User: The target is a DUF1798 family protein from Pontibacillus: MDHTLQKLIYDVKQRLDKLKAQYLLLDKPSDKKDRALFEKVKRETDPLFTLIQQWYDESIQYSKMNAHTNVFPIQLQNTKDNFELVLMHSYYIDVPKKRYMELYHSIHYVLNQQLDDLQ

The starting antibody Fv, with each chain numbered sequentially, is: VH: QVQLVQSGAEVKKPGSSVKVSCKASGGISILSAISWVRQAPGQGLEYLGWIFPVLGETKYNEKFKGRVTITADKSTSTAYMELSSLRSEDTAVYYCARTASFGGYFYGEELYWGQGTMVTVSS VL: DVVMTQSPLSLPVTLGQPASISCRSSQSVDDDDDDTDLYWFQQRPGQSPRRLIYKISTRDSGVPDRFSGSGSGTDFTLKISRVEAEDVGVYYCMQIHDSQWTFGQGTKLEIK

A model of the two together, with the target as the first chain:
């Protein structure tokens, strides 16, 4: 089976859970112009943004190769967009918990369907 | 290395529209903002607006309100600027510039320019 | 409505001599106590603008140390200690205030 995609799915799931823990723990930044905060955010988010892109690219490739998948390209695109939003909201703390958790759960839903397809 | 590669030169008639693209070869991150600036022949630099692609947030120079639309396609790391109802005074080189932004604040140490796109509006 | 005013608009200079360009903002750059986003760009003929200075006085990577920026409040200066032939071009100051970019008119530096 495609071990590369499976590993990427587990990696992004783990990172998503860390982002949720961060969101639930932290308060909204008091000064977004804080250069130390900017450098921290850049250092932490650039690798994750790359990982999300890698997951997306492999997912699309798998979808093209497997006509019977239950996860379609539009769902993959929407999930990538939601993941990028969650990444942003995890540092800005700028949406209500209900909205954040809706995005969080929607991402996991698609990731779990992908794992089901790979079995 | 970050590179911004813009679409090619265009010749347009008055009253039409133009759409200029700007591709970030190093990709777009959650901190990326793309700004648009123009320069008419023999004139100075003039700001048009910007987009924050992850949130889709935009802001425009009031001078161009209603005529400029800035969009982005995150999947291709490409921003677009569309100027409508073209006039001869819109003849200019159009530049994109990439910066980092967090909380609406721009971090100038991350500023890079595209190569420019000549747009000529003539009857 | 921020207006950036440069002086002079035309600057003929003898090779090896110093040059000084002034930029004045209609609003203090520090209206927001920690918001000082003042830039200097160089534009050679036929090229994209090149960043020289950001945050008033910080030189960009690869910019020779003969370039220096200074100023505060509403008044800012770009200095070139010894002008070289490669310095020919137009120089712009720029301020970012309330997420809006405002450029000065430009100063054309020429070798006489």
């Amino acid at each position: 089976m495609d071990h590369t995609l499976q590993k990427l799915i587990y990696d992004v799931k783990q990172r998503l859970d860390k982002l949720k823990a961060q969101y639930l723990l932290l308060d909204k930044p008091s000064d977004k112009k804080d250069r130390a905060l900017f450098e921290k955010v850049k250092r932490e988010t650039d690798p994750l943004f790359t990982l999300i892109q890698q997951w997306y690219d492999e997912s699309i490739q798998y979808s093209k190769m497997n006509a019977h998948t239950n996860v379609f390209p539009i769902q993959l695109q929407n999930t990538k967009d939601n993941f990028e939003l969650v990444l942003m909201h995890s540092y800005y703390i700028d949406v209500p918990k209900k909205r954040y958790m809706e995005l969080y759960h929607s991402i996991h839903y698609v990731l779990n369907q992908q794992l089901d397809d790979l079995q | 290395q970050v590179q911004l590669v813009q679409s090619g030169a265009e010749v347009k008639k008055p009253g039409s529209s133009v759409k200029v693209s700007c591709k970030a070869s190093g990709g777009i991150s959650i901190l990326s903002a793309i700004s648009w600036v123009r320069q008419a022949p023999g004139q100075g630099l003039e700001y048009l607006g910007w987009i924050f692609p992850v949130l889709g947030e935009t802001k425009y120079n009031e001078k161009f309100k209603g005529r400029v639309t800035i969009t982005a396609d995150k999947s291709t790391s490409t921003a677009y600027m569309e100027l409508s109802s073209l006039r001869s005074e819109d003849t200019a080189v159009y530049y994109c510039a990439r910066t980092a932004s967090f909380g609406g604040y721009f971090y100038g140490e991350e500023l890079y320019w595209g190569q420019g796109t000549m747009v000529t509006v003539s009857s | 409505d921020v207006v950036m005013t440069q002086s002079p608009l035309s600057l003929p200079v003898t090779l090896g001599q110093p040059a000084s360009i002034s930029c004045r903002s209609s609003q203090s750059v520090d209206d927001d106590d920690d918001d000082t986003d003042l830039y200097w760009f160089q534009q050679r003929p036929g090229q994209s603008p090149r960043r020289l200075i950001y945050k008033i006085s910080t030189r960009d990577s690869g910019v020779p140390d003969r370039f220096s920026g200074s100023g505060s409040g509403t008044d800012f200066t770009l200095k070139i200690s010894r002008v070289e032939a490669e310095d020919v071009g137009v120089y712009y100051c720029m301020q970012i205030h309330d997420s809006q970019w405002t450029f000065g008119q430009g100063t054309k530096l020429e070798i006489k």

Advisor: All structures and binding effects discussed here are inferred by computation, not measured.

User: What is your verdict on heavy-chain Leu55→Tyr and Tyr107→Lys with light-chain Asp35→Asn: a help, a hindrance, or neither?

Advisor: A large predicted hindrance, so the starting design stays. There, heavy-chain Leu55 rests on target Met88, heavy-chain Tyr107 lies against target Arg35 and Phe38, and light-chain Asp35 forms a salt bridge with target Lys33. The candidate has no reliable bound arrangement. Removing that salt bridge and bringing a lysine near Arg35 could both hurt, but their effects cannot be separated.

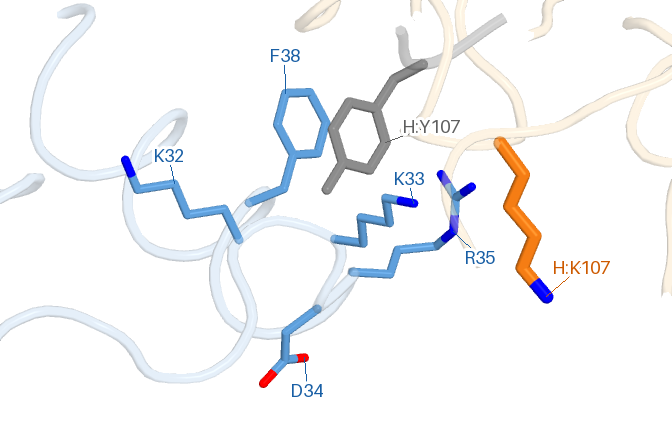
Heavy-chain Tyr107→Lys is overlaid on the earlier pose, with the old side chain gray, the new one orange, and target Lys32, Lys33, Asp34, Arg35 and Phe38 blue. Each close-up shows one of several predicted models, with close polar atoms joined by dashes; some don't hold up in repeat predictions, and the text doesn't count them.

User: If we introduce heavy-chain Ile28→Ser, should we expect the binder to improve?

Advisor: Yes, improvement is expected, and this becomes the best design so far. In CDR-H1, Ile28 only grazes target Phe49, whereas serine settles against it, perhaps because a smaller side chain lets the loop approach. Heavy-chain Phe102 also moves from target Leu37 and Val41 to Phe38.

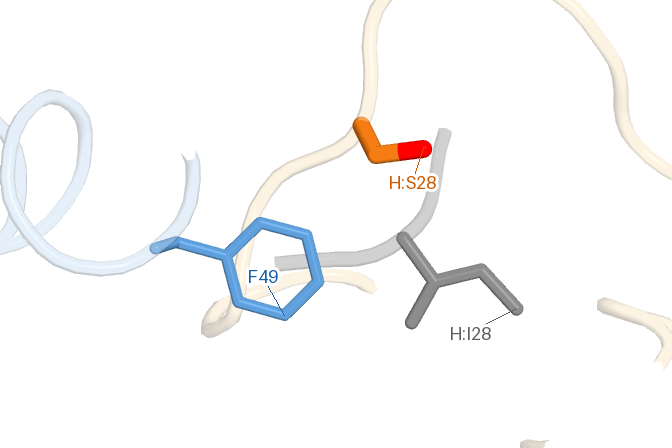
Heavy-chain Ile28→Ser is shown beside target Phe49.

User: Should I prioritize heavy-chain Ile30→Arg with Tyr105→Gln?

Advisor: No, deprioritize the pair; predicted binding falls. Ile30 in CDR-H1 nestles among target Thr45, Phe49, Glu84, Leu87 and Met88. Arginine keeps Phe49 and forms a salt bridge with Glu84, but gives up the other packing and approaches the like charge of target Lys80. In CDR-H3, Gln105 touches target Lys32 as well as the tyrosine's partner, Lys33. Lost hydrophobic packing at position 30 is a plausible cause, though neither replacement is isolated.

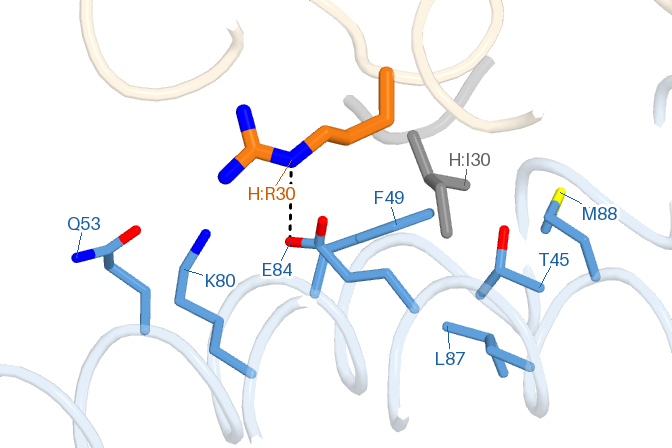
Heavy-chain Ile30→Arg is shown with target Thr45, Phe49, Lys80, Glu84, Leu87 and Met88.

User: If heavy-chain Val54→Trp and Phe102→Tyr were adopted, would they be worth keeping?

Advisor: No, predicted binding declines sharply. Val54 in CDR-H2 touches target Glu84, while Phe102 in CDR-H3 sits among target Lys32, Phe38, Met88 and Tyr92. The candidate cannot be placed with confidence. Tryptophan may be too bulky, or the tyrosine hydroxyl may be ill suited to largely nonpolar surroundings.

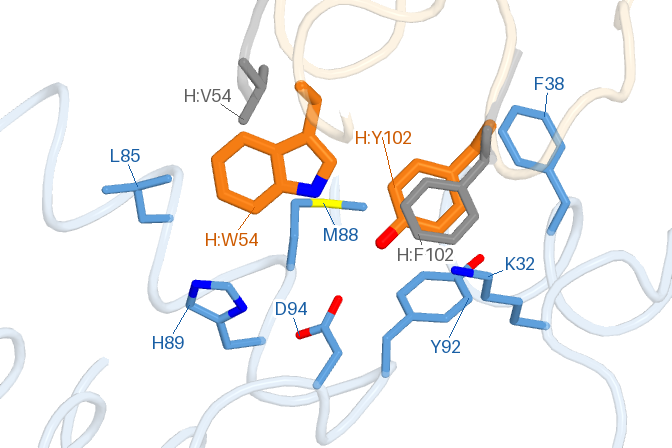
Heavy-chain Phe102→Tyr and Val54→Trp are shown with target Lys32, Phe38, Leu85, Met88, His89 and Tyr92.

User: Is the candidate with heavy-chain Ser28→Leu, Ser101→Val and Tyr107→Val a poorer or better binder than the best design so far?

Advisor: A far poorer one, as modelled. Beforehand, Ser28 meets target Phe49 and Ser101 only brushes target Phe38. Tyr107 lies against target Arg35 and Phe38 and hydrogen-bonds to the backbone of Lys33. Valine probably cannot span the surface that ring covers, but no dependable complex emerges to show which replacement matters.

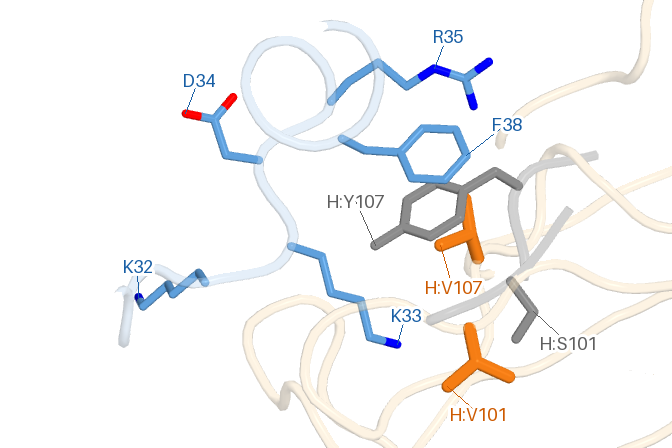
Heavy-chain Tyr107→Val and Ser101→Val are shown with target Lys32, Lys33, Asp34, Arg35 and Phe38.

User: Does heavy-chain Tyr107→Asn compromise or aid recognition of the target?

Advisor: Predicted recognition is severely compromised, and the new contacts are uncertain. Asparagine can still form hydrogen bonds, but it is shorter and has no ring to lay against target Arg35 and Phe38. As the only replacement here, it suggests that this position needs a broad aromatic surface.

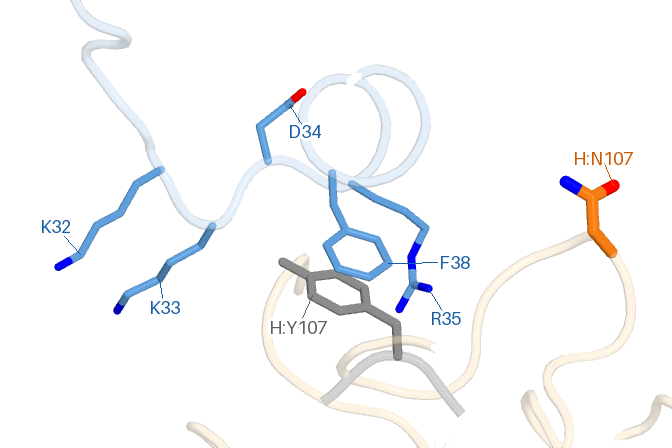
Heavy-chain Tyr107→Asn is overlaid on the earlier pose beside target Lys32, Lys33, Asp34, Arg35 and Phe38.

User: Are heavy-chain Gly103→Leu and Tyr107→Phe a help, a hindrance, or neither?

Advisor: A predicted help, and both join Ser28 in the best design so far. Gly103 in CDR-H3 has no lasting contact, whereas leucine reaches target Pro29, Lys32 and Tyr92, and its backbone hydrogen-bonds to Tyr92. Phe107 loses the hydrogen bond to target Lys33 but rests against Lys33, Arg35 and Phe38, suggesting that the ring matters more than the hydroxyl. Heavy-chain Leu55 also gains target Tyr92, and heavy-chain Phe102 returns from target Phe38 to Leu37 and Val41. The credit belongs to the pair.

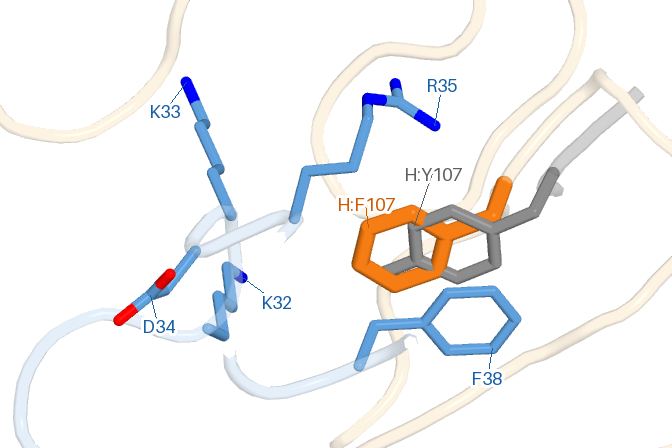
Heavy-chain Tyr107→Phe is shown with target Lys32, Lys33, Asp34, Arg35 and Phe38.

User: If we introduce heavy-chain Ala100→Asp, Gly104→Tyr and Tyr105→Arg, should we expect improvement?

Advisor: No, expect a steep decline. Before these CDR-H3 replacements, Ala100 touches target Phe38, Gly104 skims target Tyr92, and Tyr105 lies along target Lys32 and Lys33. The candidate adds two charges and swaps a glycine for a bulky residue, and without a trustworthy placement the contacts cannot identify the cause.

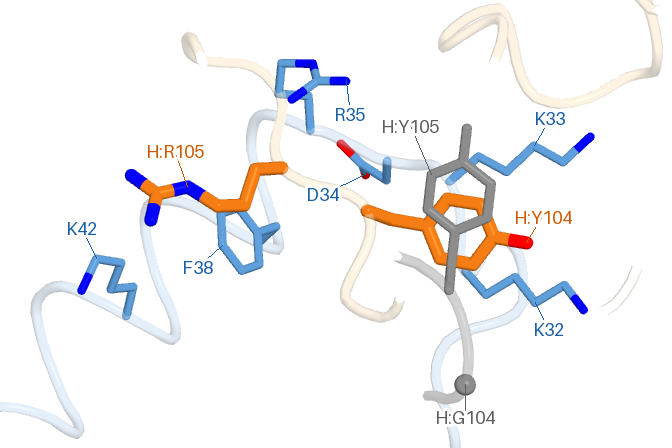
Heavy-chain Gly104→Tyr and Tyr105→Arg are overlaid on the earlier pose near target Lys32, Lys33, Asp34, Arg35, Phe38 and Lys42.

User: Should I prioritize heavy-chain Gly104→Tyr alone?

Advisor: No, deprioritize it; computed binding falls a long way, with no convincing bound arrangement. Glycine hardly meets target Tyr92, so lost contact explains little. More likely, the loop needs glycine's small size or backbone freedom. This replacement could be enough to account for the previous candidate's decline.

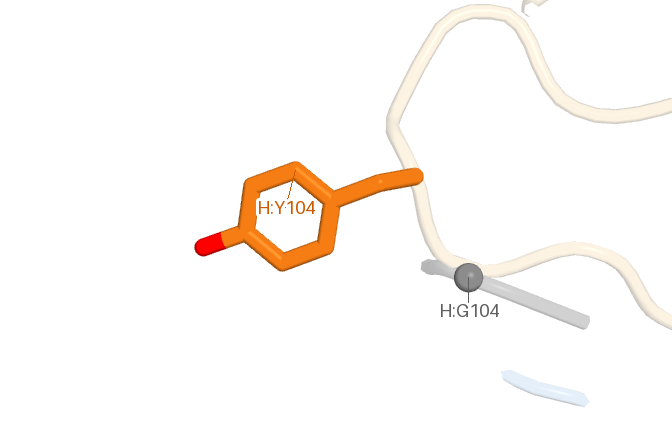
Heavy-chain Gly104→Tyr is shown with no target residue close enough to draw.

User: Would heavy-chain Tyr105→Asp be worth keeping?

Advisor: No, modelled binding declines greatly, and the binder's placement becomes uncertain. A negative charge might seem a natural partner for target Lys32 and Lys33, but lysines also offer long hydrocarbon stems. Tyrosine lies against these residues, and aspartate may be too short to do the same.

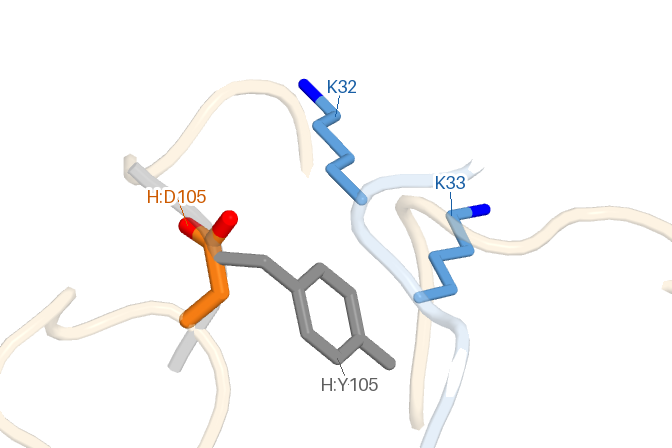
Heavy-chain Tyr105→Asp is overlaid on the earlier pose beside target Lys32 and Lys33.

User: Is the heavy-chain Glu109→Gly candidate a poorer or better binder than the best design so far?

Advisor: It is predicted to be much poorer. Glu109 in CDR-H3 forms a salt bridge with target Arg35, while glycine makes no consistent contact. Heavy-chain Leu55 also loses target Tyr92, and heavy-chain Phe102 trades target Leu37 and Val41 for Lys32 and Phe38. These wider changes suggest that an altered loop shape may matter alongside the missing charge.

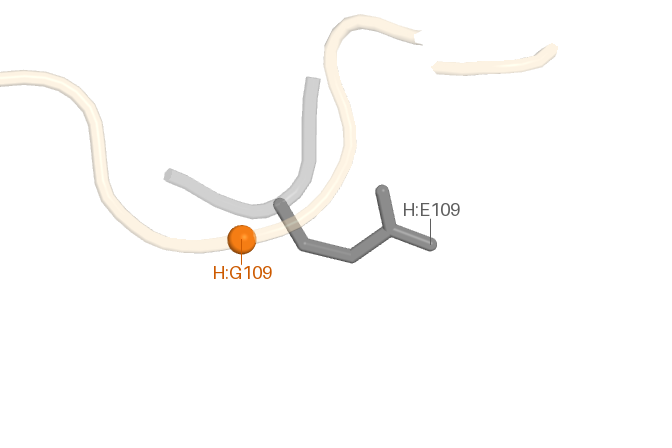
Heavy-chain Glu109→Gly is shown with the old binder overlaid on the new pose and no target residue close enough to draw.

User: Do heavy-chain Leu55→Tyr and Tyr105→Arg compromise or aid recognition?

Advisor: Recognition is expected to be badly compromised. Leu55 in CDR-H2 sits against target Met88 and Tyr92, and Tyr105 against target Lys32 and Lys33. The larger, more polar tyrosine may fit poorly at position 55, but the candidate yields no reliable complex, so the cause stays open.

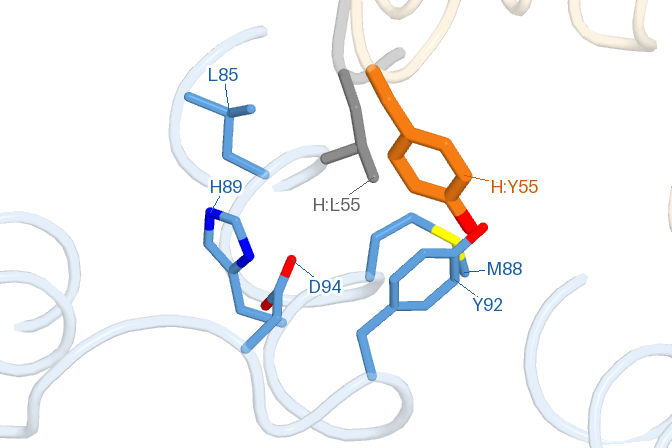
Heavy-chain Leu55→Tyr is overlaid on the earlier pose near target Leu85, Met88, His89, Tyr92 and Asp94.

User: What is your verdict on heavy-chain Leu55→Tyr with Leu103→Phe: a help, a hindrance, or neither?

Advisor: A predicted hindrance, so both leucines stay. Tyr55 keeps target Met88 and loses Tyr92, adding packing with Leu85 and His89 and hydrogen bonds to His89 and Asp94. Phe103 retains only target Lys32, losing Pro29 and Tyr92 along with the backbone hydrogen bond. The new polar contacts apparently fail to make up for the lost hold around Tyr92.

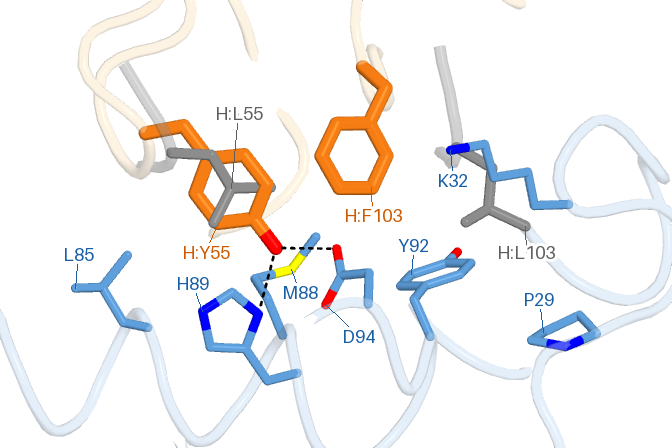
Heavy-chain Leu55→Tyr and Leu103→Phe are shown with target Pro29, Lys32, Leu85, Met88, His89, Tyr92 and Asp94.

User: If we introduce heavy-chain Ala100→Asp, Ser101→Met and Tyr105→Arg, should we expect improvement?

Advisor: Yes, improvement is expected, and all three enter the best design so far. Asp100 keeps alanine's contact with target Phe38 and adds a salt bridge to Lys42. Met101, like the serine, has no persistent target contact. Arg105 loses target Lys32 but stays against Lys33, perhaps through its long stem.

Elsewhere, heavy-chain Phe102 adds target Phe38, and the backbone of heavy-chain Phe107 hydrogen-bonds to target Arg35. Heavy-chain Glu109 loses its salt bridge to Arg35 and nears target Glu39, so that bridge appears dispensable here. The Lys42 pairing is a plausible source of the gain, but no replacement can be credited alone.

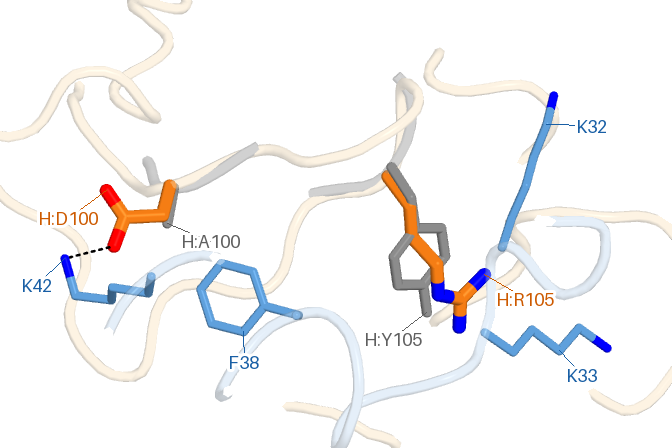
Heavy-chain Tyr105→Arg and Ala100→Asp are shown with target Lys32, Lys33, Phe38 and Lys42.

User: Should I prioritize heavy-chain Ile30→Asn with Leu103→Trp?

Advisor: No, deprioritize them; predicted binding falls steeply. Asn30 keeps target Phe49 and hydrogen-bonds to Asp46, but abandons Glu84, Leu87 and Met88, while heavy-chain Ser29 loses its own bond to Asp46. Trp103 touches target Lys32, Tyr92 and Asp94, but loses Pro29 and the backbone bond to Tyr92. Both sites seem better suited to branched aliphatic side chains.

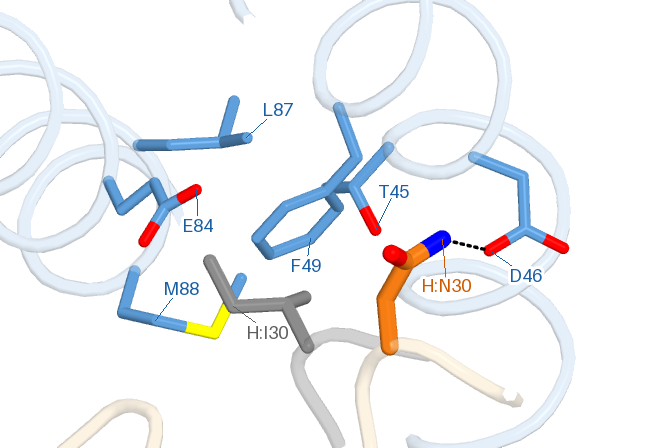
Heavy-chain Ile30→Asn is shown with target Thr45, Asp46, Phe49, Glu84, Leu87 and Met88.

User: If heavy-chain Ser29→Leu and Val54→Asn were adopted, would they be worth keeping?

Advisor: No, computed binding declines heavily. Leucine lacks the hydroxyl that lets Ser29 in CDR-H1 bond to target Asp46, and finds no stable partner. Val54 rests on target Glu84 and Met88, whereas asparagine only brushes Glu44 and Pro47 as the binder shifts position. Either loss could contribute to that shift.

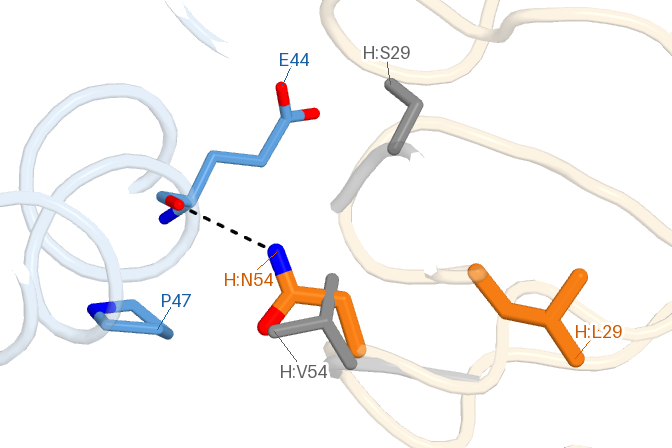
Heavy-chain Val54→Asn and Ser29→Leu are shown near target Glu44 and Pro47, with the old binder overlaid on the new pose.

User: Is the light-chain Tyr54→Gln candidate a poorer or better binder than the best design so far?

Advisor: A poorer one, by prediction, so tyrosine stays. This framework residue only grazes target Arg35, and glutamine makes no lasting contact. So small a change in contacts does not explain the decline well; the ring may support neighbouring loops.

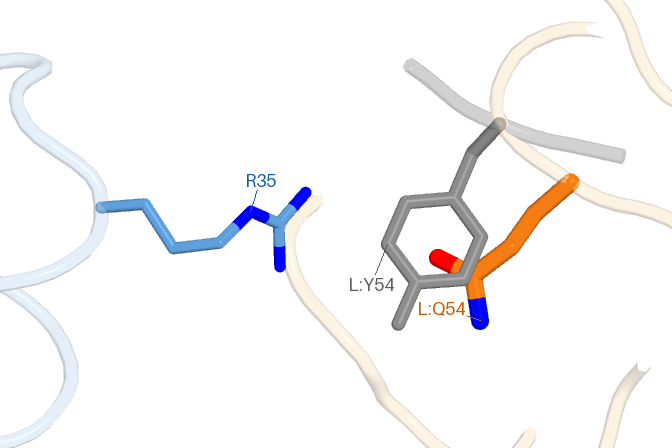
Light-chain Tyr54→Gln is shown beside target Arg35.

User: Which design is best overall?

Advisor: The one carrying heavy-chain Ile28→Ser, Ala100→Asp, Ser101→Met, Gly103→Leu, Tyr105→Arg and Tyr107→Phe, with the light chain unchanged. It is predicted to be far better than the start, and its interface is modelled with confidence.

Its sequence is: VH: QVQLVQSGAEVKKPGSSVKVSCKASGGSSILSAISWVRQAPGQGLEYLGWIFPVLGETKYNEKFKGRVTITADKSTSTAYMELSSLRSEDTAVYYCARTDMFLGRFFGEELYWGQGTMVTVSS VL: DVVMTQSPLSLPVTLGQPASISCRSSQSVDDDDDDTDLYWFQQRPGQSPRRLIYKISTRDSGVPDRFSGSGSGTDFTLKISRVEAEDVGVYYCMQIHDSQWTFGQGTKLEIK

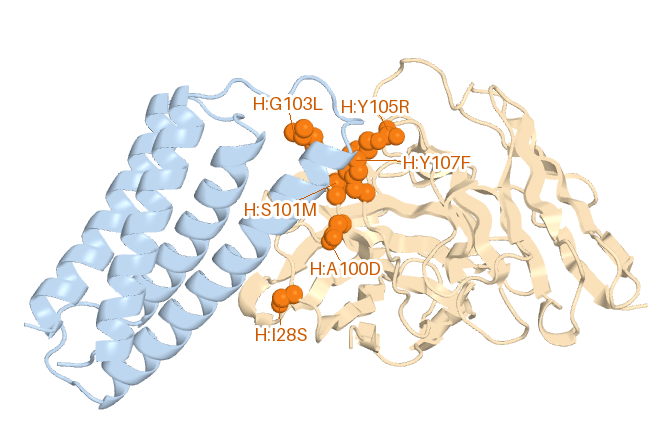
The whole final complex is shown with the target pale blue, the binder pale orange, and side chains that differ from the start as orange spheres.

User: What does this target want from a binder?

Advisor: The predictions favor hydrophobic packing by the heavy chain, edged with polar partners. Aliphatic heavy-chain Ile30, Leu31, Val54 and Leu55 surround target Met88, with Ile30 also reaching Phe49 and Leu87. Aromatic heavy-chain Phe102 and Phe107 share target Phe38, and heavy-chain Leu103 fits against target Pro29, Lys32 and Tyr92.

Around these, the favored heavy-chain residues are a small Ser28 beside target Phe49, a hydrogen-bonding Ser29 for target Asp46, and a long side chain at 105 against target Lys33. Heavy-chain Asp100 and Lys74 supply opposite charges for target Lys42 and Glu84, respectively.

The clearest things to avoid come from single replacements: asparagine in place of the ring at heavy-chain 107, bulk at 104, aspartate at 105, glycine at 109 and, less severely, glutamine at light-chain 54. With less certainty, because they come in combinations, the predictions also disfavor polar residues at heavy-chain 30 and 54, tyrosine at 102, and aromatic rings at 54, 55 and 103. A new hydrogen bond or salt bridge appears most useful when the hydrophobic packing survives alongside it.